# Minibinder variants against a Stenotrophomonas DUF4288 protein

The target is a DUF4288 domain-containing protein from an unclassified Stenotrophomonas.

Target sequence: MWYCAHAIFYFQYEGQSSYRLHENVYLIQADTADAAWQRAETLAREREDPSEGGHVNLDGHKVRYCFAGIRKLIEAQVDTGEENSPLEPGVELTYSVMVVDSLSAVEQLAKGEETSVLYEE

Starting binder: GRRILKNSVEKILVIAYRSRNPEAALRRALRAMRKAFPEEEEEIEEAREELREMIEEALEGAEEPVPFVVIVTLGEGLTVSVNPRNPSR

Predicted starting complex, target first:
């Protein structure tokens, strides 16, 4: 069975007053929703920066890309036609960019709770 | 803009092809949508022109069949998006 997993990531750096988020949508194949959720979390954790790693941004600060959680998991139907499908398990289908004012808001969104966001893309 | 995001129940169809012919791609996408959502013919027909425009844009200038993805979401209404989400970010 196919699923779309909506994974919440945020950018973390010292002194930040707001949180930039990505909601990444991953295509997952699994036998059950529970298995799909577990695979989505494993995949998302592989995509985050390690705890001591990170990137230097334009301000010279070290920035970590952190996984906050799977916001939702939706069963998907997939129609690939006959051959040479561009789709494979784990591919990122799309993403959105948002900003929130606190880490608590990031955690609320990642739990699937109602959250106010500044939507960018 | 500012929004309140809520967790809604949706159905999703993901369609992937290789094509350079917009009309053939449109016909195939509509067939997949009708198969996936057989009770939604009116919504599918309302999305036809928007879907056509998106497919034509995605295939513009193609000399060989190109891969592209159609994402169809059914919630309170039916929405379509067409874009190879290039994974280079």
């Amino acid at each position: 069975m196919w699923y779309c997993a909506h994974a919440i990531f945020y950018f973390q750096y010292e002194g930040q007053s707001s949180y930039r988020l990505h909601e990444n949508v991953y295509l997952i194949q699994a036998d059950t929703a529970d298995a799909a959720w577990q695979r989505a979390e494993t995949l998302a954790r592989e995509r985050e920066d390690p705890s001591e790693g990170g990137h230097v941004n334009l301000d010279g600060h070290k920035v970590r890309y952190c996984f906050a959680g799977i916001r939702k998991l939706i069963e998907a139907q997939v129609d690939t036609g006959e051959e040479n499908s561009p789709l494979e398990p784990g591919v990122e289908l799309t993403y959105s960019v948002m900003v929130v004012d606190s880490l608590s808001a990031v955690e609320q969104l990642a739990k699937g709770e109602e959250t106010s966001v500044l939507y960018e893309e | 803009g500012r929004r309140i995001l809520k967790n809604s129940v949706e159905k999703i169809l993901v369609i992937a092809y290789r094509s350079r012919n917009p009309e053939a791609a449109l016909r195939r996408a509509l067939r997949a949508m009708r198969k996936a959502f057989p009770e939604e013919e009116e919504e599918i027909e309302e999305a036809r022109e928007e879907l056509r425009e998106m497919i034509e844009e995605a295939l513009e200038g193609a000399e060989e069949p190109v891969p592209f993805v159609v994402i169809v979401t059914l919630g309170e209404g039916l929405t379509v998006s067409v874009n190879p989400r290039n994974p280079s970010r």

All structures and binding outcomes here are computed predictions, and none has been tested by experiment.

## 1. L5F and I15H

Binder Leu5, in the first strand, packs against target Met98, Leu109 and Val117 and shares a backbone hydrogen bond with Thr115. Binder Ile15, in the second strand, grazes target Asp79. Mutating both is predicted to destabilize the complex severely. No reliable pose emerges. Phenylalanine may be too bulky for the leucine's site, but the histidine could equally be responsible.

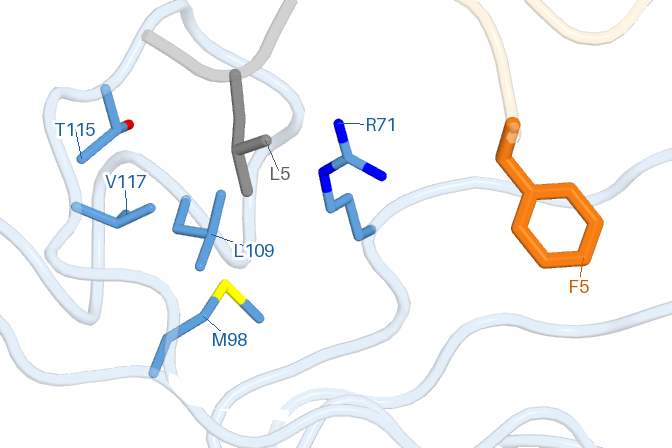
L5F overlaid on the earlier pose near target Met98, Leu109 and Val117, with the old side chain gray, the new one orange and target residues blue. Here and below, any dashes link polar atoms that lie close in one sampled model; only those that persist from model to model count as bonds in the text.

## 2. L5K and A36T

The starting design again loses Leu5 from its hydrophobic site, while Ala36 in the binder's first helix, which brushes target Gln77, becomes threonine. The variant is expected to reduce affinity.

Thr36 packs on target Gln77, but Lys5 only skims target Glu114. The first strand seems to slip: binder Arg2 replaces Arg3 as the backbone partner of target Val117 and forms a salt bridge with Glu120, binder Ile4 moves onto target Leu109, and the contacts with target Tyr119 disappear. The strand probably shifts to avoid burying a charge.

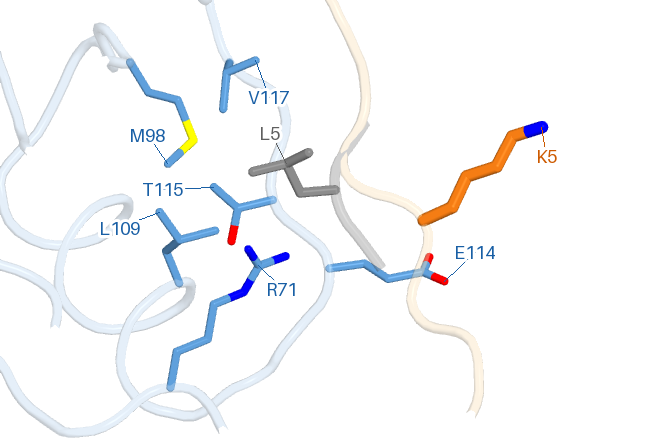
L5K with target Met98, Leu109, Glu114 and Val117.

## 3. R2I

Binder Arg2, in the first strand, makes only glancing contact with target Ser116, Val117 and Leu118. Isoleucine is expected to leave affinity essentially unchanged, and is not kept. It touches the same residues just as lightly, suggesting that this side chain matters little. Elsewhere, binder Pro87 gains packing on target Glu92 while binder Arg89 loses its salt bridge there.

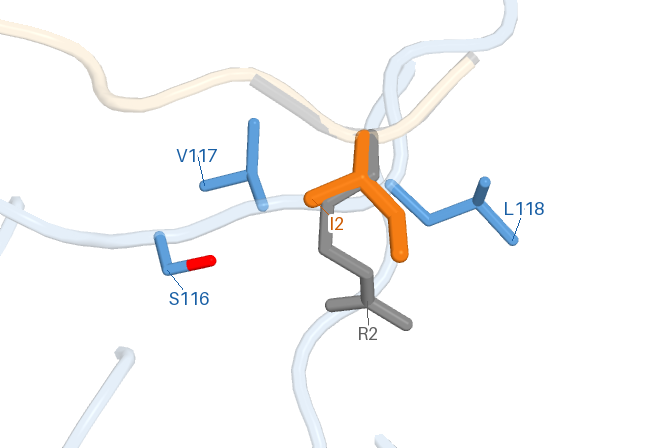
R2I beside target Ser116, Val117 and Leu118.

## 4. N7Q and L13T

Binder Asn7, in the loop after the first strand, rests on target Gly112, and binder Leu13, in the second strand, packs on target Gln77. Together the mutations are expected to reduce affinity sharply.

Gln7 now lies against target Lys72, and Thr13 keeps the Gln77 packing while adding a hydrogen bond to its backbone. Binder Glu10, however, loses its salt bridge with target Lys72. The longer glutamine may disturb that pair, though neither mutation is tested alone.

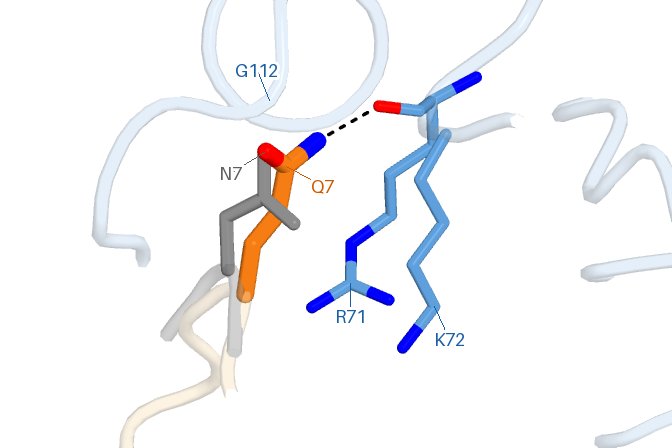
N7Q with target Arg71, Lys72 and Gly112.

## 5. I15R

Only binder Ile15 changes, a strand residue that hardly reaches target Asp79. Arginine is predicted to destabilize the complex greatly, and no dependable pose is found. The lost contact is too slight to explain this. Since the histidine-containing variant also fares poorly, the isoleucine may support the binder's own fold.

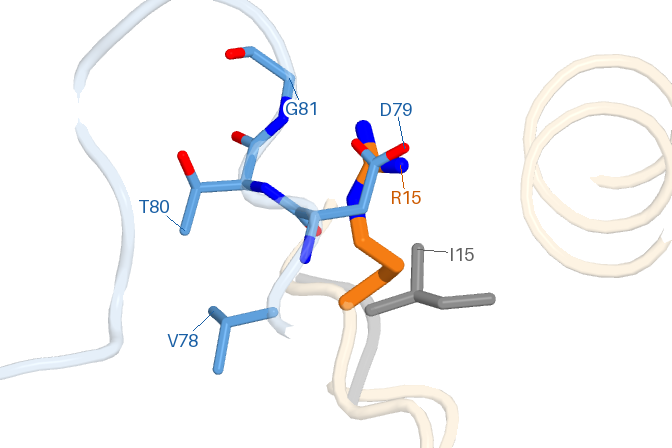
I15R overlaid on the earlier pose beside target Val78, Asp79, Thr80 and Gly81.

## 6. L5H and L13I

This variant replaces binder Leu5, which sits against target Met98, Leu109 and Val117, and binder Leu13, which lies on target Gln77. A large reduction in affinity is expected.

The pose shifts, His5 finds no lasting partner, and Ile13 scarcely meets target Gln77. Binder Gly1 and Arg3 also lose their backbone bonds to target Tyr119 and Val117. A polar ring probably cannot anchor the strand as leucine does, although the change at 13 may contribute.

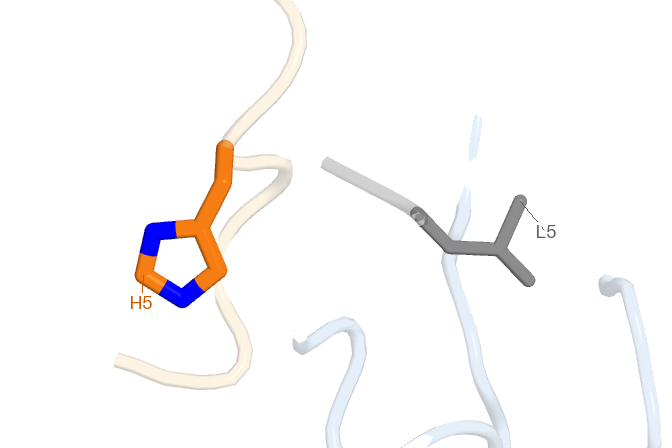
L5H with the old binder overlaid on the new pose and no target residue close enough to draw.

## 7. E10F and Y17L

Binder Glu10, in a loop, forms a salt bridge with target Lys72 and packs on Ile74. Binder Tyr17, in the second strand, just touches target Pro86. The pair of mutations is predicted to be strongly destabilizing, with no trustworthy model of the complex. Phenylalanine cannot pair with lysine's charge as glutamate does, a plausible cause that this variant does not isolate.

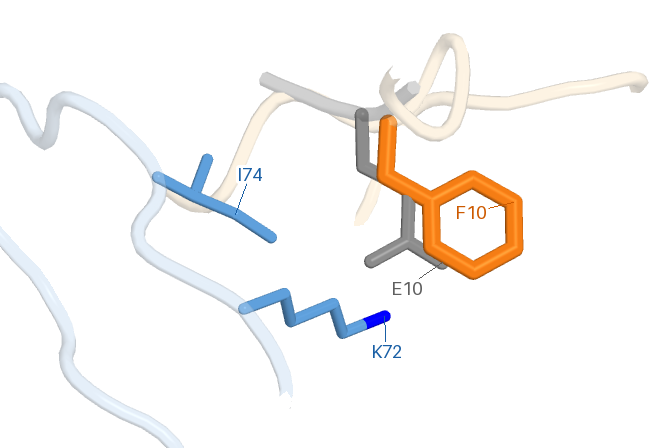
E10F overlaid on the earlier pose near target Lys72 and Ile74.

## 8. G1F and L13Y

Aromatic residues replace binder Gly1, whose backbone bonds to target Tyr119, and binder Leu13, which packs on target Gln77. Affinity is expected to fall steeply. The placement of the binder becomes uncertain, so contacts offer no explanation, though either ring might crowd the paired strands.

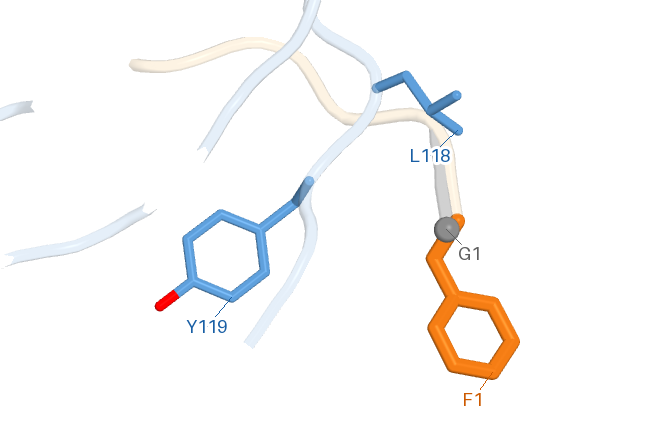
G1F near target Leu118 and Tyr119.

## 9. L5V, L13M and R89M

Alongside binder Leu5 in its hydrophobic site and Leu13 on target Gln77, the binder's terminal Arg89 changes. It hydrogen-bonds to target His22, Asn24 and Tyr65, forms a salt bridge with Glu92 and packs on Tyr95. The variant is predicted to destabilize the complex considerably.

Val5 keeps target Leu109, Val117 and the Thr115 backbone bond but no longer reaches Met98. Met13 only brushes target Gln77 and Asp79, and Met89 has no stable contact. Losing arginine's polar network probably hurts, but all three positions give something up.

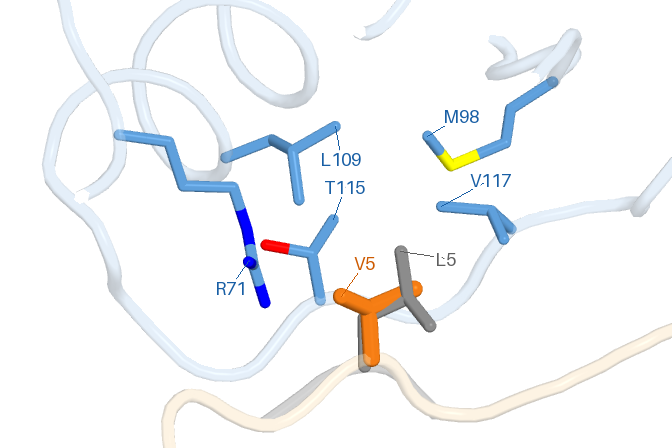
L5V with target Met98, Leu109, Thr115 and Val117.

## 10. R3K, S81E and P87A

Binder Arg3 pairs through its backbone with target Val117 and packs on Tyr119. Binder Ser81, in the fourth strand, and Pro87, in the terminal loop, have no consistent target contact. This combination is expected to enhance affinity and becomes the best design so far.

Lys3 preserves the arginine's contacts, and Ala87 stays clear of the target. Glu81 hydrogen-bonds to target Thr94 and packs against it. Its longer reach is a likely source of the gain, although the three mutations arrive together.

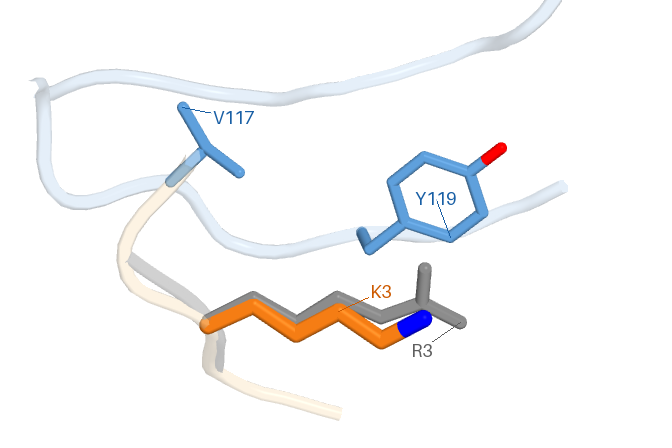
R3K with target Val117 and Tyr119.

## 11. A16V

In the new best design, binder Ala16 of the second strand shares a backbone bond with target Asp79 and packs on Pro86 and Leu87. Valine is expected to reduce affinity substantially. It retains these contacts and adds target Thr80, so the contacts do not account for the loss.

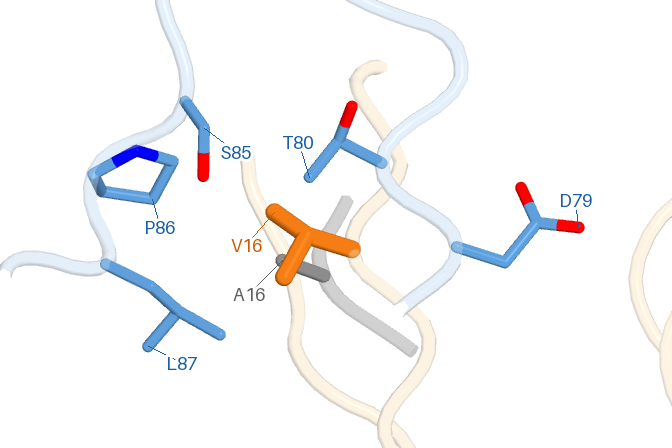
A16V with target Asp79, Thr80, Pro86 and Leu87.

## 12. A16V and I71T

The mutation of binder Ala16, beside target Pro86 and Leu87, is joined by one at binder Ile71, which packs from the third strand onto target Leu93 and Thr94. Major destabilization of the complex is predicted, and no credible pose remains. Threonine probably weakens a hydrophobic contact, but A16V alone is already costly in this background.

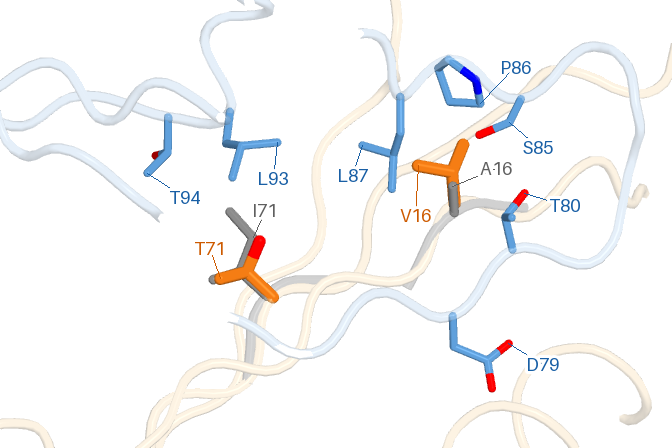
A16V and I71T overlaid on the earlier pose near target Asp79, Leu87, Leu93 and Thr94.

## 13. R89W

In the best design so far, binder Arg89 forms a salt bridge with target Glu92. Tryptophan is expected to reduce affinity drastically, leaving the binder without a well-defined position. This single mutation, together with the earlier methionine variant, suggests that the site needs a positive, hydrogen-bonding side chain more than hydrophobic bulk.

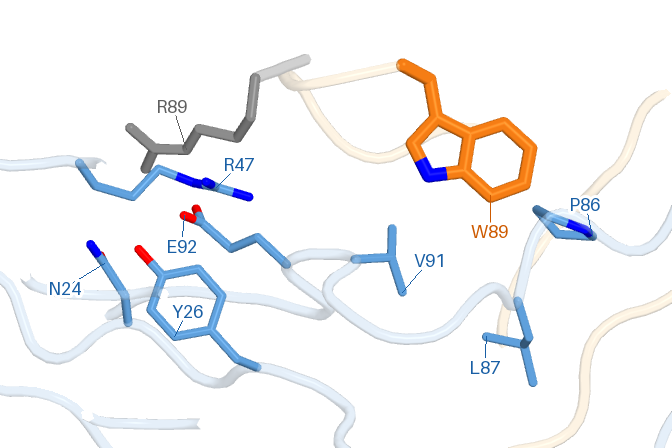
R89W overlaid on the earlier pose near target Asn24, Tyr26, Arg47 and Glu92.

## 14. K3E, A16V and E81S

This variant changes binder Lys3, on target Val117 and Tyr119; binder Ala16, on target Asp79, Pro86 and Leu87; and binder Glu81, on target Thr94. It is predicted to destabilize the complex heavily.

Glu3 keeps the lysine's contacts, but Ser81 no longer holds target Thr94. Val16 packs on target Thr80 and Leu87 without Pro86, and binder Val14 and Pro67 also lose their packing on that loop. These losses may matter, but A16V alone could explain the outcome.

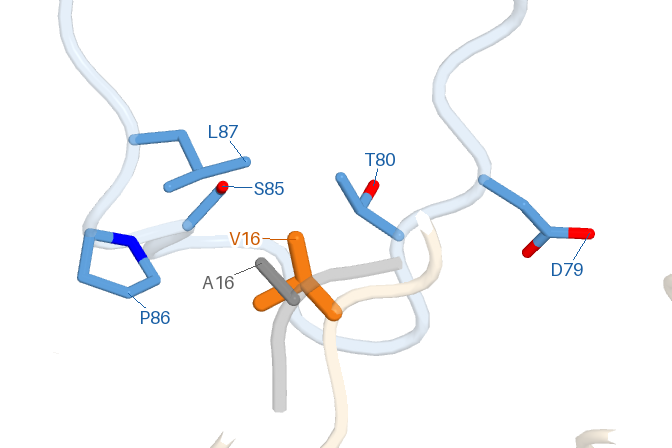
A16V with target Asp79, Thr80, Pro86 and Leu87.

## 15. I4V and Y17L

Binder Ile4, in the first strand, lightly touches target Glu114, Thr115 and Ser116, while binder Tyr17 now has no persistent target contact. The mutations are predicted to stabilize the complex, making this the best design so far.

Val4 packs on target Glu114, and Leu17 remains off the interface. Binder Arg89 gains packing on target His22, while binder Lys6 loses a backbone hydrogen bond to target Arg71. Valine may seat the strand better, or leucine may act through the binder's fold. Tolerance of Y17L here also points toward E10F as the problem in variant 7.

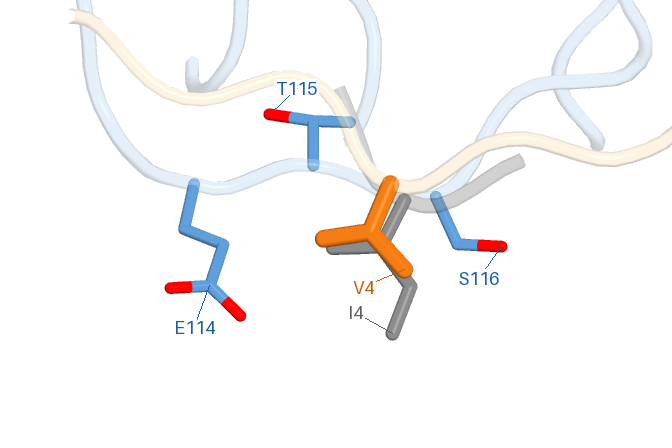
I4V beside target Glu114, Thr115 and Ser116.

## 16. I71D, N83G and A87R

Binder Ile71 packs on target Leu93 and Thr94, binder Asn83 in the fourth strand hydrogen-bonds to the backbone of target Leu93, and binder Ala87 is free of the target. Replacing all three is expected to reduce affinity greatly, and the prediction yields no convincing pose. Aspartate would put a charge against the leucine and glycine would remove the bonding side chain, but their effects cannot be separated from that of Arg87.

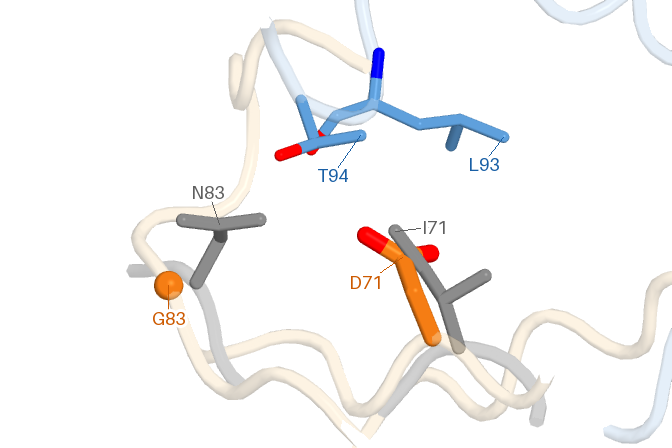
I71D and N83G overlaid on the earlier pose near target Leu93 and Thr94.

## 17. A16V

With Val4 and Leu17 in place, binder Ala16 bonds to the backbone of target Asp79 and packs on Thr80, Pro86 and Leu87. Here valine is expected to enhance affinity, and it is kept.

Val16 retains target Asp79, Thr80 and Leu87, trades Pro86 for packing on Asn84, and adds a backbone hydrogen bond to Asn84. Binder Arg85 gains packing on target Leu87 as binder Val14 loses it, and binder Arg89 stops packing on target His22. The contrast with variant 11 must involve I4V or Y17L. Perhaps the neighboring Leu17 lets the strand and target loop accommodate valine.

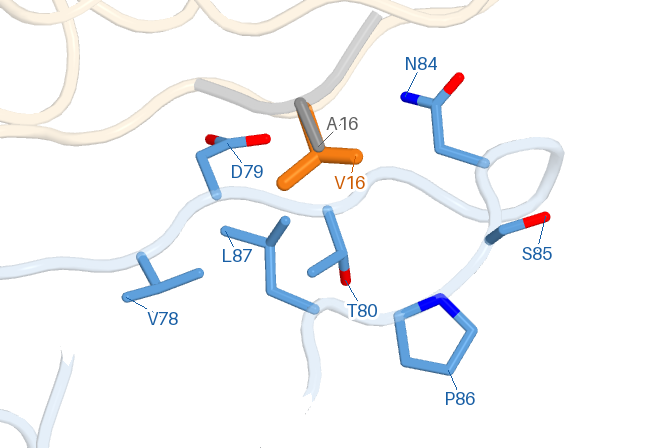
A16V with target Asp79, Thr80, Asn84, Pro86 and Leu87.

## What the predictions favor

Variant 17 is the best overall. It carries R3K, I4V, A16V, Y17L, S81E and P87A, has a confidently modelled interface, and is expected to bind far more tightly than the start.

Final binder: GRKVLKNSVEKILVIVLRSRNPEAALRRALRAMRKAFPEEEEEIEEAREELREMIEEALEGAEEPVPFVVIVTLGEGLTVEVNPRNASR

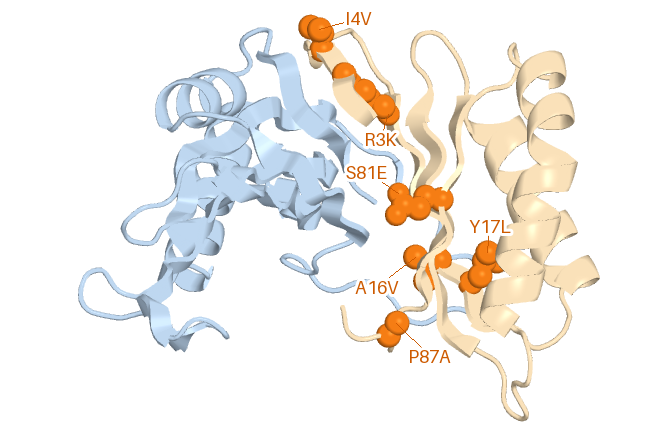
The final complex, with the target pale blue, the binder pale orange and side chains that differ from the start as orange spheres.

The predictions favor a binder that pairs with two target strands. Binder positions 1, 3 and 5 make backbone bonds to target Tyr119, Val117 and Thr115, and positions 12, 14 and 16 to target Gln77 and Asp79. Binder Leu5 fits target Met98, Leu109 and Val117, while binder Ile12 covers target Cys4, Ile74 and Ala76. Binder Val14 and Ile71 supply hydrophobic packing on target Leu93. Valine at 16 is favored only in the design carrying Val4 and Leu17.

The favored polar contacts are binder Glu10 with target Lys72, binder Glu81 with target Thr94, binder Asn83 with the target Leu93 backbone, and binder Arg89 with target Glu92, His22 and Asn24.

The clearest changes to avoid are arginine at binder position 15 and tryptophan at 89, each unfavorable alone. Replacing binder Leu5, Glu10 or Leu13, or making position 71 polar, also looks risky, though that evidence comes only from variants with several mutations.